# Reshaping a minibinder against SsrA-binding protein

Target, SsrA-binding protein from Helicobacter hepaticus: MPIRVIAKNKKAYFDYEILQSLESGIVLQGSEVKSIRAGRVNLKDSFIKIIRGEAFLFNAHISFLQTTYTHFKPNERRERKLLLHKKEIDKLFGSVSKESLSIVPLNIYFNQKNKIKLCIALVRGKKLHDKRESIKKKMLEREARAHMKSYGKKL

Starting binder, 89 residues: GEKMTPRDFIKIGIRALGRENLKKELKEAKTEEDLESFITPVFLIAVTAGIISEKTMNKILAIYAKRAKGKHAEKLKKELEEILKEIEQ

Backbone model:
Amino acid sequence: MPIRVIAKNKKAYFDYEILQSLESGIVLQGSEVKSIRAGRVNLKDSFIKIIRGEAFLFNAHISFLQTTYTHFKPNERRERKLLLHKKEIDKLFGSVSKESLSIVPLNIYFNQKNKIKLCIALVRGKKLHDKRESIKKKMLEREARAHMKSYGKKL
Amino acid sequence: GEKMTPRDFIKIGIRALGRENLKKELKEAKTEEDLESFITPVFLIAVTAGIISEKTMNKILAIYAKRAKGKHAEKLKKELEEILKEIEQ
């Protein structure tokens, strides 16, 4: 099955240097799964912390669908446990603990097996004077768009 | 502006990523599924950056999924290793 990208954290891509990325599962309530299928997810300013050997996604916004009971609303920005192997969690924790690194989500998607997954990244912050590096990324974007235009014509 | 190959898209995607651990991840890839798992984040990040569309990503991933299967998996892994080497220079 083709991958379906539900939400993108484009700001994080430009704000951070990506050192490593990996796929993660996420523990969701049934109402949240419905919201994600409807595209009601915002990853801006969200982050991941490792607490007592478990990884949690914080500040991700999954908007409530009005198909449930209205007298009680769940917390739309609650922390959500991530599903990663113990080995992966330990490795990420070691990296974050020893350096000034962060873990952020880059996108949330249905994978090729139709399961909801998160692409998470170990990142280092960029300084504002690194705008010359942003120019390199802009040049890569321009190159890719030119190539995609040519590729699209052949398709 | 001539035909861009799937190899060319992988180069662009990897250049948009941090490269520090990609060689290690590729060396540890042993199965067809591992190779697909290596390629997929490259394009997902490119989609997040707005460099390629989701539709284009899925077309490219379908091409690489065919190449990752069977006797072509070793050839694909060597190609990926060569791409990483070229980019680091």

The site combines target strands bearing V5, L106, N107 and Y109 with helical Y13 and the loop at P2 and I3. The starting binder also reaches the target's C-terminal stretch, around M148. Every structure and binding effect here comes from computation, not measurement.

## Around target Y13 and the N-terminal strand

Q: In trial 1, binder E2 has no steady contact, and A49 rests on target Y13. Would switching to E2K/A49M improve predicted binding?

A: No, it is a large setback, with no reliable binding pose. Methionine may crowd the tyrosine, though E2K could contribute.

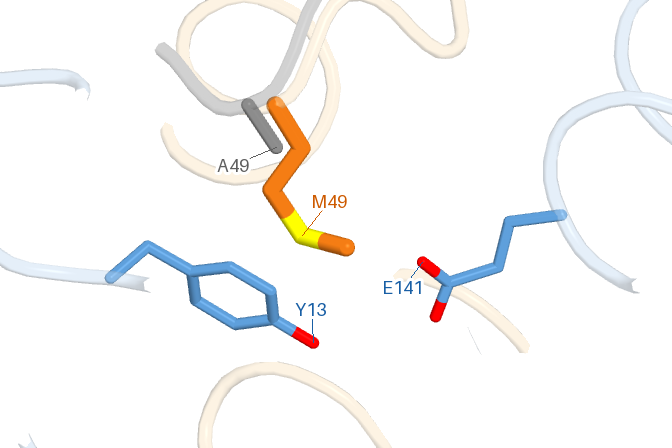
A49M beside target Y13 and E141, with the old side chain gray, the new one orange and target residues blue. In every panel, a dashed line is a polar contact in that particular model; the description keeps to bonds found in a majority of the models.

Q: Binder E54 and N58 lie along target residues 2 to 5, hydrogen-bonding to the backbones of V5 and I3 respectively. How does trial 2's E54N/N58T compare with the starting design?

A: It is predicted to bind much more weakly, and its placement is uncertain. Both side chains shorten and may no longer reach that backbone.

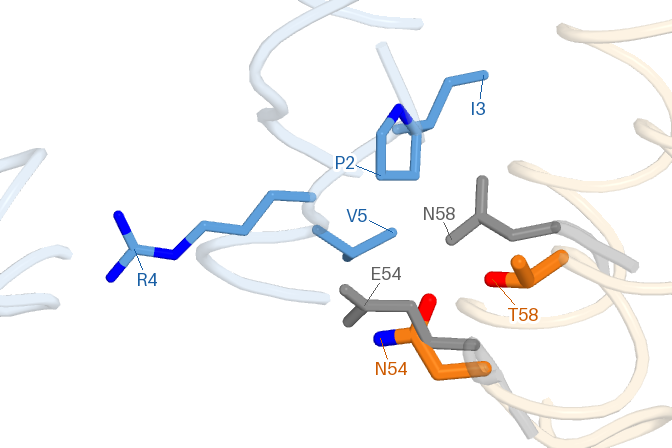
E54N/N58T overlaid on the earlier pose, near target P2, I3, R4 and V5.

Q: Trial 3 changes binder E36, which grazes target Q112, and N58, which contacts P2 and I3. True or false: E36L/N58I strengthens predicted binding.

A: False; it gets much weaker, with no dependable pose. Isoleucine's side chain cannot hydrogen-bond as asparagine's does, a plausible cause, though E36L may share the blame.

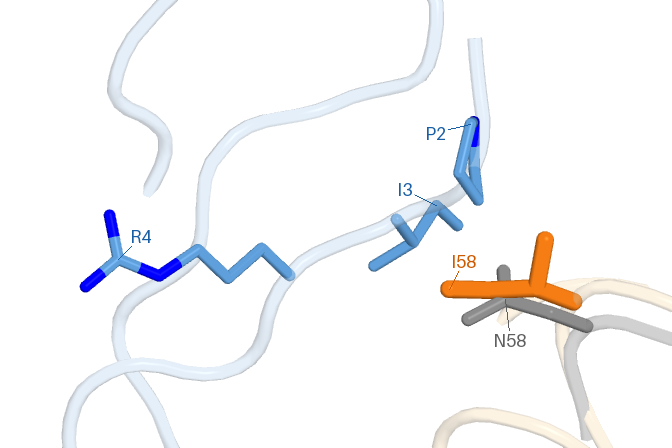
N58I overlaid on the earlier pose, near target P2, I3 and R4.

Q: Binder A16 brushes target Y13 and L140. Is predicted binding worse or better with A16Y in trial 4?

A: Much worse. No convincing complex forms, perhaps because there is too little room for a ring.

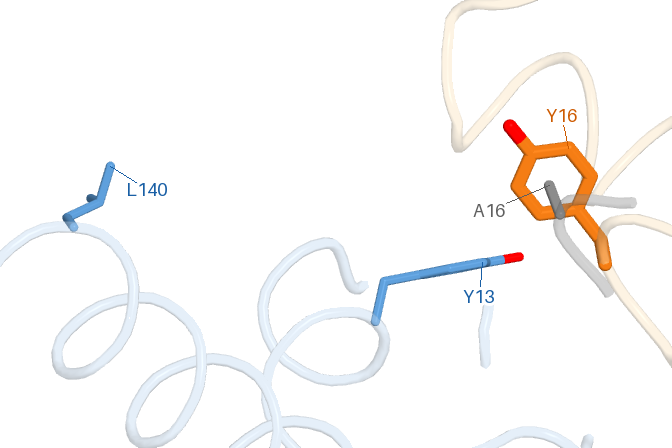
A16Y beside target Y13 and L140.

Q: Binder V47 lightly touches target V5 and K8. Does V47T, in trial 5, impair predicted binding?

A: No, it improves it, and this becomes the best design so far. T47 only grazes target K8, but the binder shifts. Its R15 gains a backbone hydrogen bond to target Y13, L17 packs against I18, and N21 bonds to E17. Binder I12 leaves target A144, and E33 loses its salt bridge to K113. The new placement may explain the gain; threonine's own contacts do not.

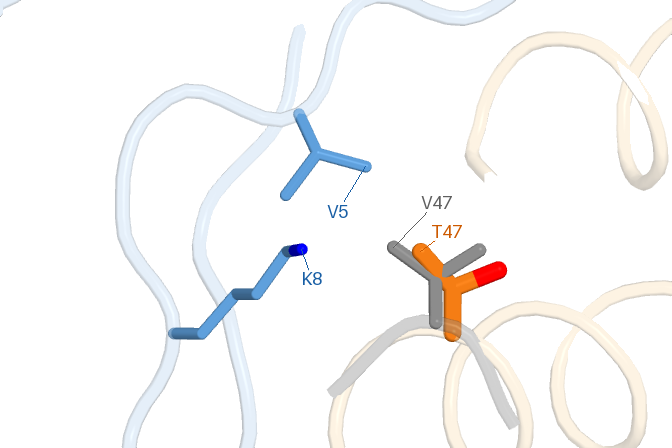
V47T beside target V5 and K8.

## The strand around target S21 and its neighbors

Q: Binder N21 now hydrogen-bonds to target E17 and the I18 backbone, and lies against L19. Would trial 6's N21Y improve on the best design so far?

A: No, it is a large predicted setback, leaving the pose unresolved. A bulky ring probably cannot reproduce the small amide's bonds.

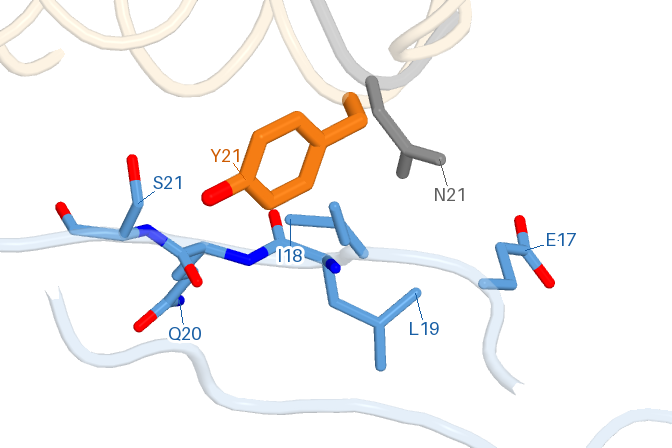
N21Y overlaid on the earlier pose, near target residues E17 to S21.

Q: Trial 7 revisits binder N21, still against target residues 17 to 19, and changes L44, which contacts N107, Y109 and C119. How does N21Q/L44K bind by comparison?

A: Far more weakly in the prediction, with no trustworthy pose. Glutamine may be too long, or lysine may bury a charge where leucine fits well. The pair cannot separate these causes.

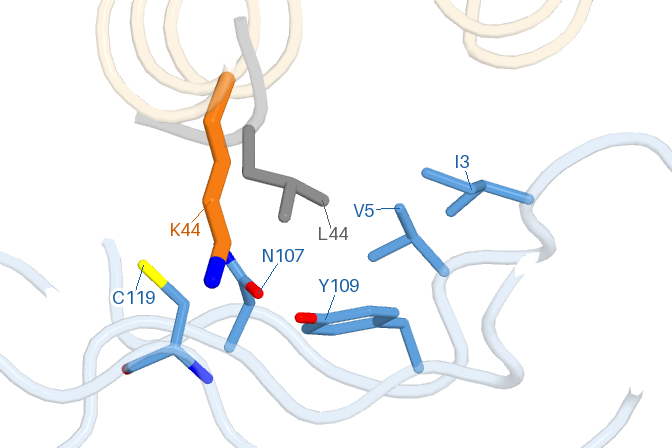
L44K overlaid on the earlier pose, near target I3, V5, N107, Y109 and C119.

Q: Binder P41 sits against target S21, and L61 against I3. True or false: trial 8's P41R/L61W strengthens predicted binding.

A: True, and both mutations join V47T in the best design so far. R41 hydrogen-bonds to target S21 and reaches L22 and C119, while W61 touches I3 and Q112. Binder E25 and E36 gain bonds to target S21 and Q112 respectively, though N21 loses its bond to E17. The larger side chains plausibly cover more surface, but neither earns the credit alone.

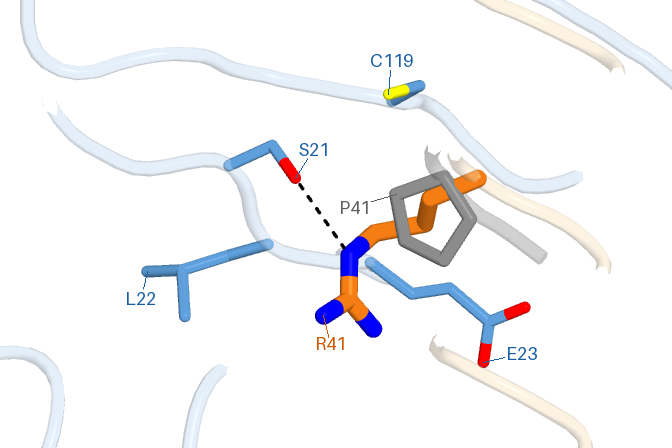
P41R beside target S21, L22, E23 and C119.

Q: Binder A16 makes a backbone hydrogen bond with target Y13, while T48 contacts K8 and bonds to N107. Is predicted binding worse or better with trial 9's A16R/T48L?

A: Much worse. R16 lies against target Y13, and L48 touches K8, K10, Y13 and L106, but their predecessors' hydrogen bonds vanish. The binder shifts, and its R15, L17 and N21 lose contacts with target Y13 and I18. Added bulk at either position may displace it.

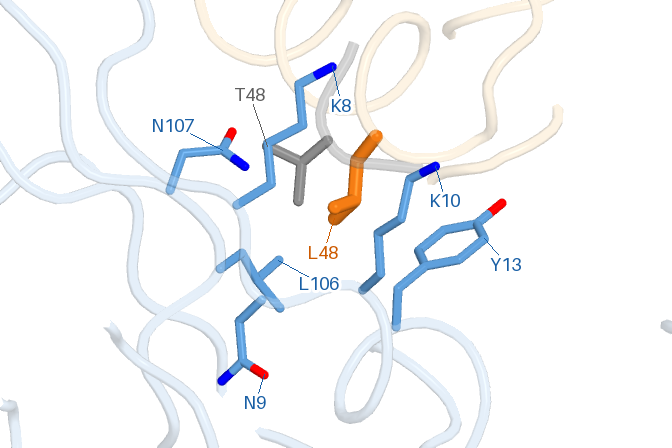
T48L near target K8, N9, K10, Y13, L106 and N107, with the old binder overlaid on the new pose.

Q: Binder E25 hydrogen-bonds to target S21, including its backbone. Does E25I, in trial 10, impair predicted binding?

A: Yes, severely. I25 hardly reaches the serine, while binder R41 loses target C119 and T48 loses K8. A branched hydrocarbon may suit this polar spot poorly, though the lost bonds need not be the whole explanation.

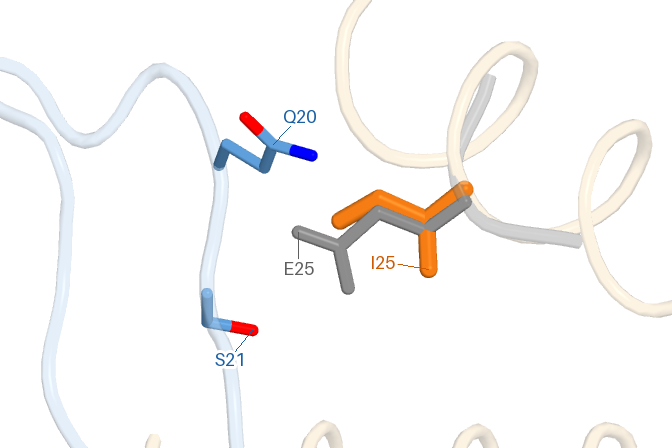
E25I beside target Q20 and S21.

## Helices 3 and 4 of the binder

Q: Binder E54 lies against target V5 and hydrogen-bonds to its backbone. Would adopting E54A in trial 11 improve our hit?

A: No, predicted binding falls sharply, and no pose is convincing. This single mutation suggests that glutamate's reach to the backbone matters, consistent with trial 2.

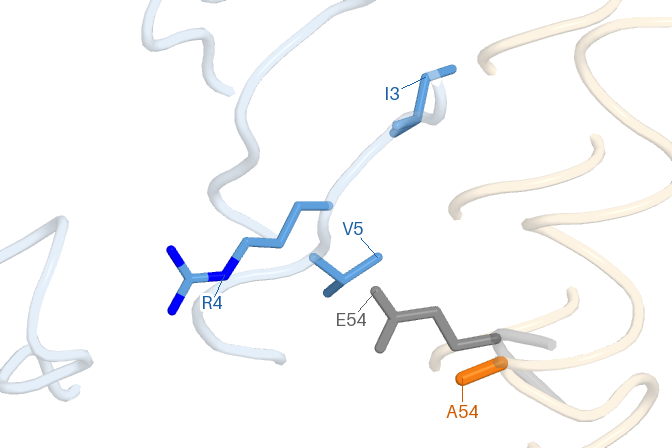
E54A overlaid on the earlier pose, near target I3, R4 and V5.

Q: Binder A49 rests on target Y13, and loop residue K69 has no lasting contact. How does trial 12's A49T/K69G compare with the best design so far?

A: It is predicted to bind much more weakly, without a settled pose. As in trial 1, position 49 may lack room, although glycine could also loosen the loop.

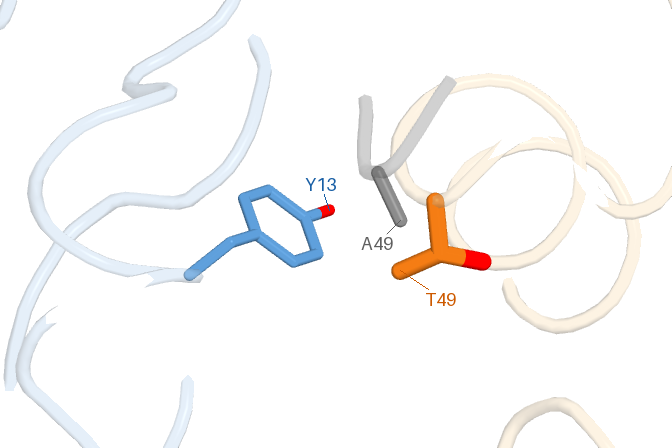
A49T beside target Y13.

Q: Binder T47 skims target K8, and Y64 makes no steady contact. True or false: trial 13's T47V/Y64F strengthens predicted binding.

A: True, and this is now the best design so far. The restored V47 grazes target V5 and K8, while F64 stays off the interface. Binder E25 gains contact with target Q20, and E36 loses its bond to Q112. These contacts do not explain the gain, but threonine at 47 is evidently dispensable in this background.

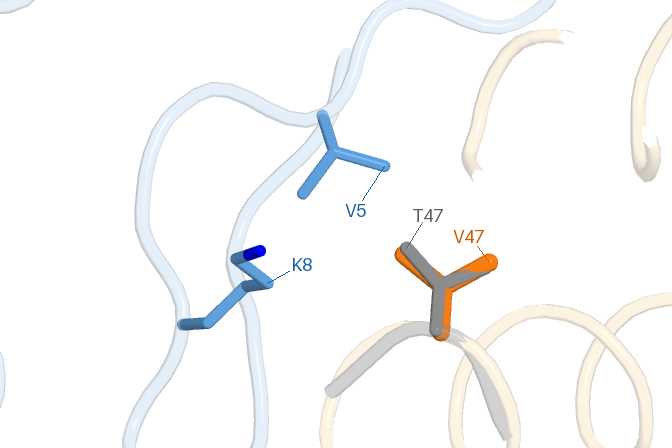
T47V beside target V5 and K8.

Q: Binder I45 nestles among target Y13, I18, L106 and C119, while N58 contacts P2 and bonds to the I3 backbone. Is predicted binding worse or better with trial 14's I45F/N58R?

A: Much worse, with no reliable placement. Phenylalanine may overfill the hydrophobic patch, or arginine may fail to reproduce the backbone bond.

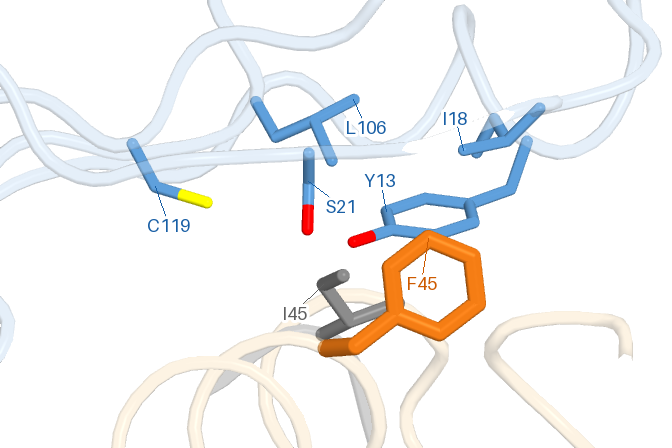
I45F among target Y13, I18, S21, L106 and C119.

## Binder position 41 and the target strand

Q: Binder R41 hydrogen-bonds to target S21 and packs against L22 and C119. Does R41Q, in trial 15, impair predicted binding?

A: No, it is left about the same, and R41 stays. Q41 bonds to target S21 and the L22 backbone, while binder L44 picks up C119. A positive charge therefore seems unnecessary. Binder E25 loses its S21 contacts at little apparent cost, so those bonds alone probably do not explain trial 10.

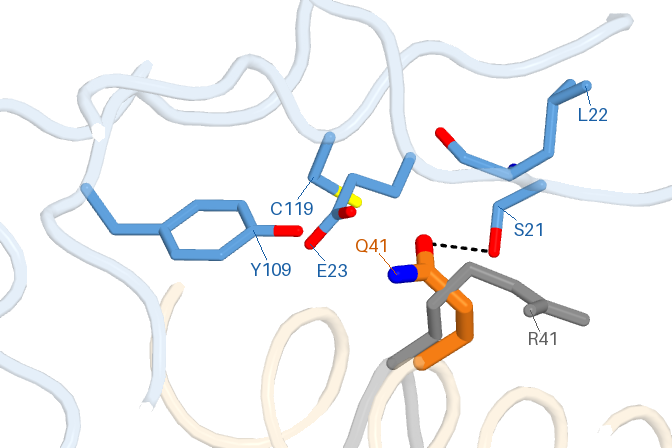
R41Q near target S21, L22, E23, Y109 and C119.

Q: Trial 16 again starts from binder R41, bonded to target S21. Would switching to R41Y improve predicted binding?

A: No, it is a large setback. Y41 lies along target S21, L22 and E23 and bonds to the E23 backbone, but no longer to S21. Binder E25 also loses its Q20 contact and a bond to S21. A rigid ring may fit this edge less well than flexible arginine or glutamine.

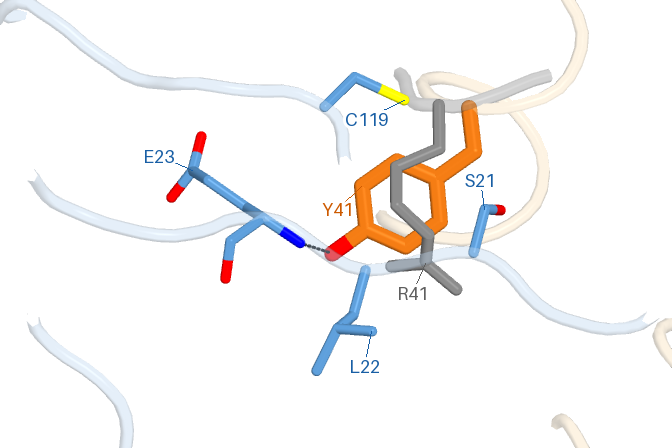
R41Y beside target S21, L22, E23 and C119.

## The whole interface

The overall best design comes from trial 13 and carries P41R/L61W/Y64F, with valine back at 47. It is predicted to bind far better than the start, with a confidently modelled interface.

Final binder: GEKMTPRDFIKIGIRALGRENLKKELKEAKTEEDLESFITRVFLIAVTAGIISEKTMNKIWAIFAKRAKGKHAEKLKKELEEILKEIEQ

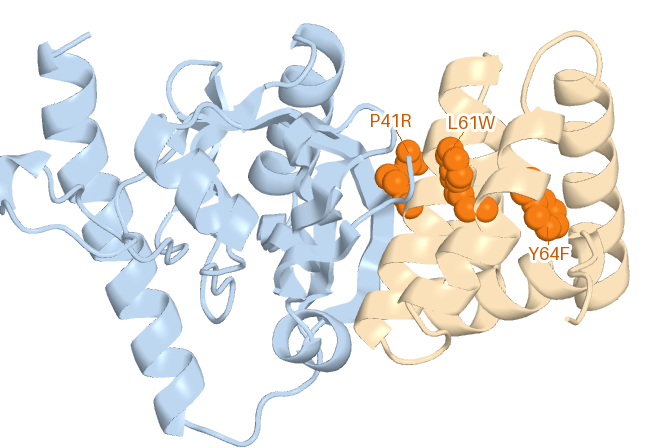
The final complex, with the target pale blue, the binder pale orange and side chains that differ from the start as orange spheres.

The predictions favor a hydrophobic center, with binder L44 on target Y109 and I45 among Y13, I18, L106 and C119. Nearby, they favor small residues: A16 and A49 against target Y13, and T48 bonding to N107. The evidence for 44, 45, 48 and 49 comes only from paired mutations.

At the edges, they favor polar side chains that reach the target's backbone: binder E54 to V5, N58 to I3, and N21 to I18. Beside target S21, they favor glutamate at binder position 25 and flexible arginine or glutamine at 41. W61, against target Q112, and F64 belong to favorable pairs but are untested alone.

The changes to avoid, by these predictions, are extra bulk around target Y13, a ring at binder position 21 or 41, isoleucine at 25, and shortening E54.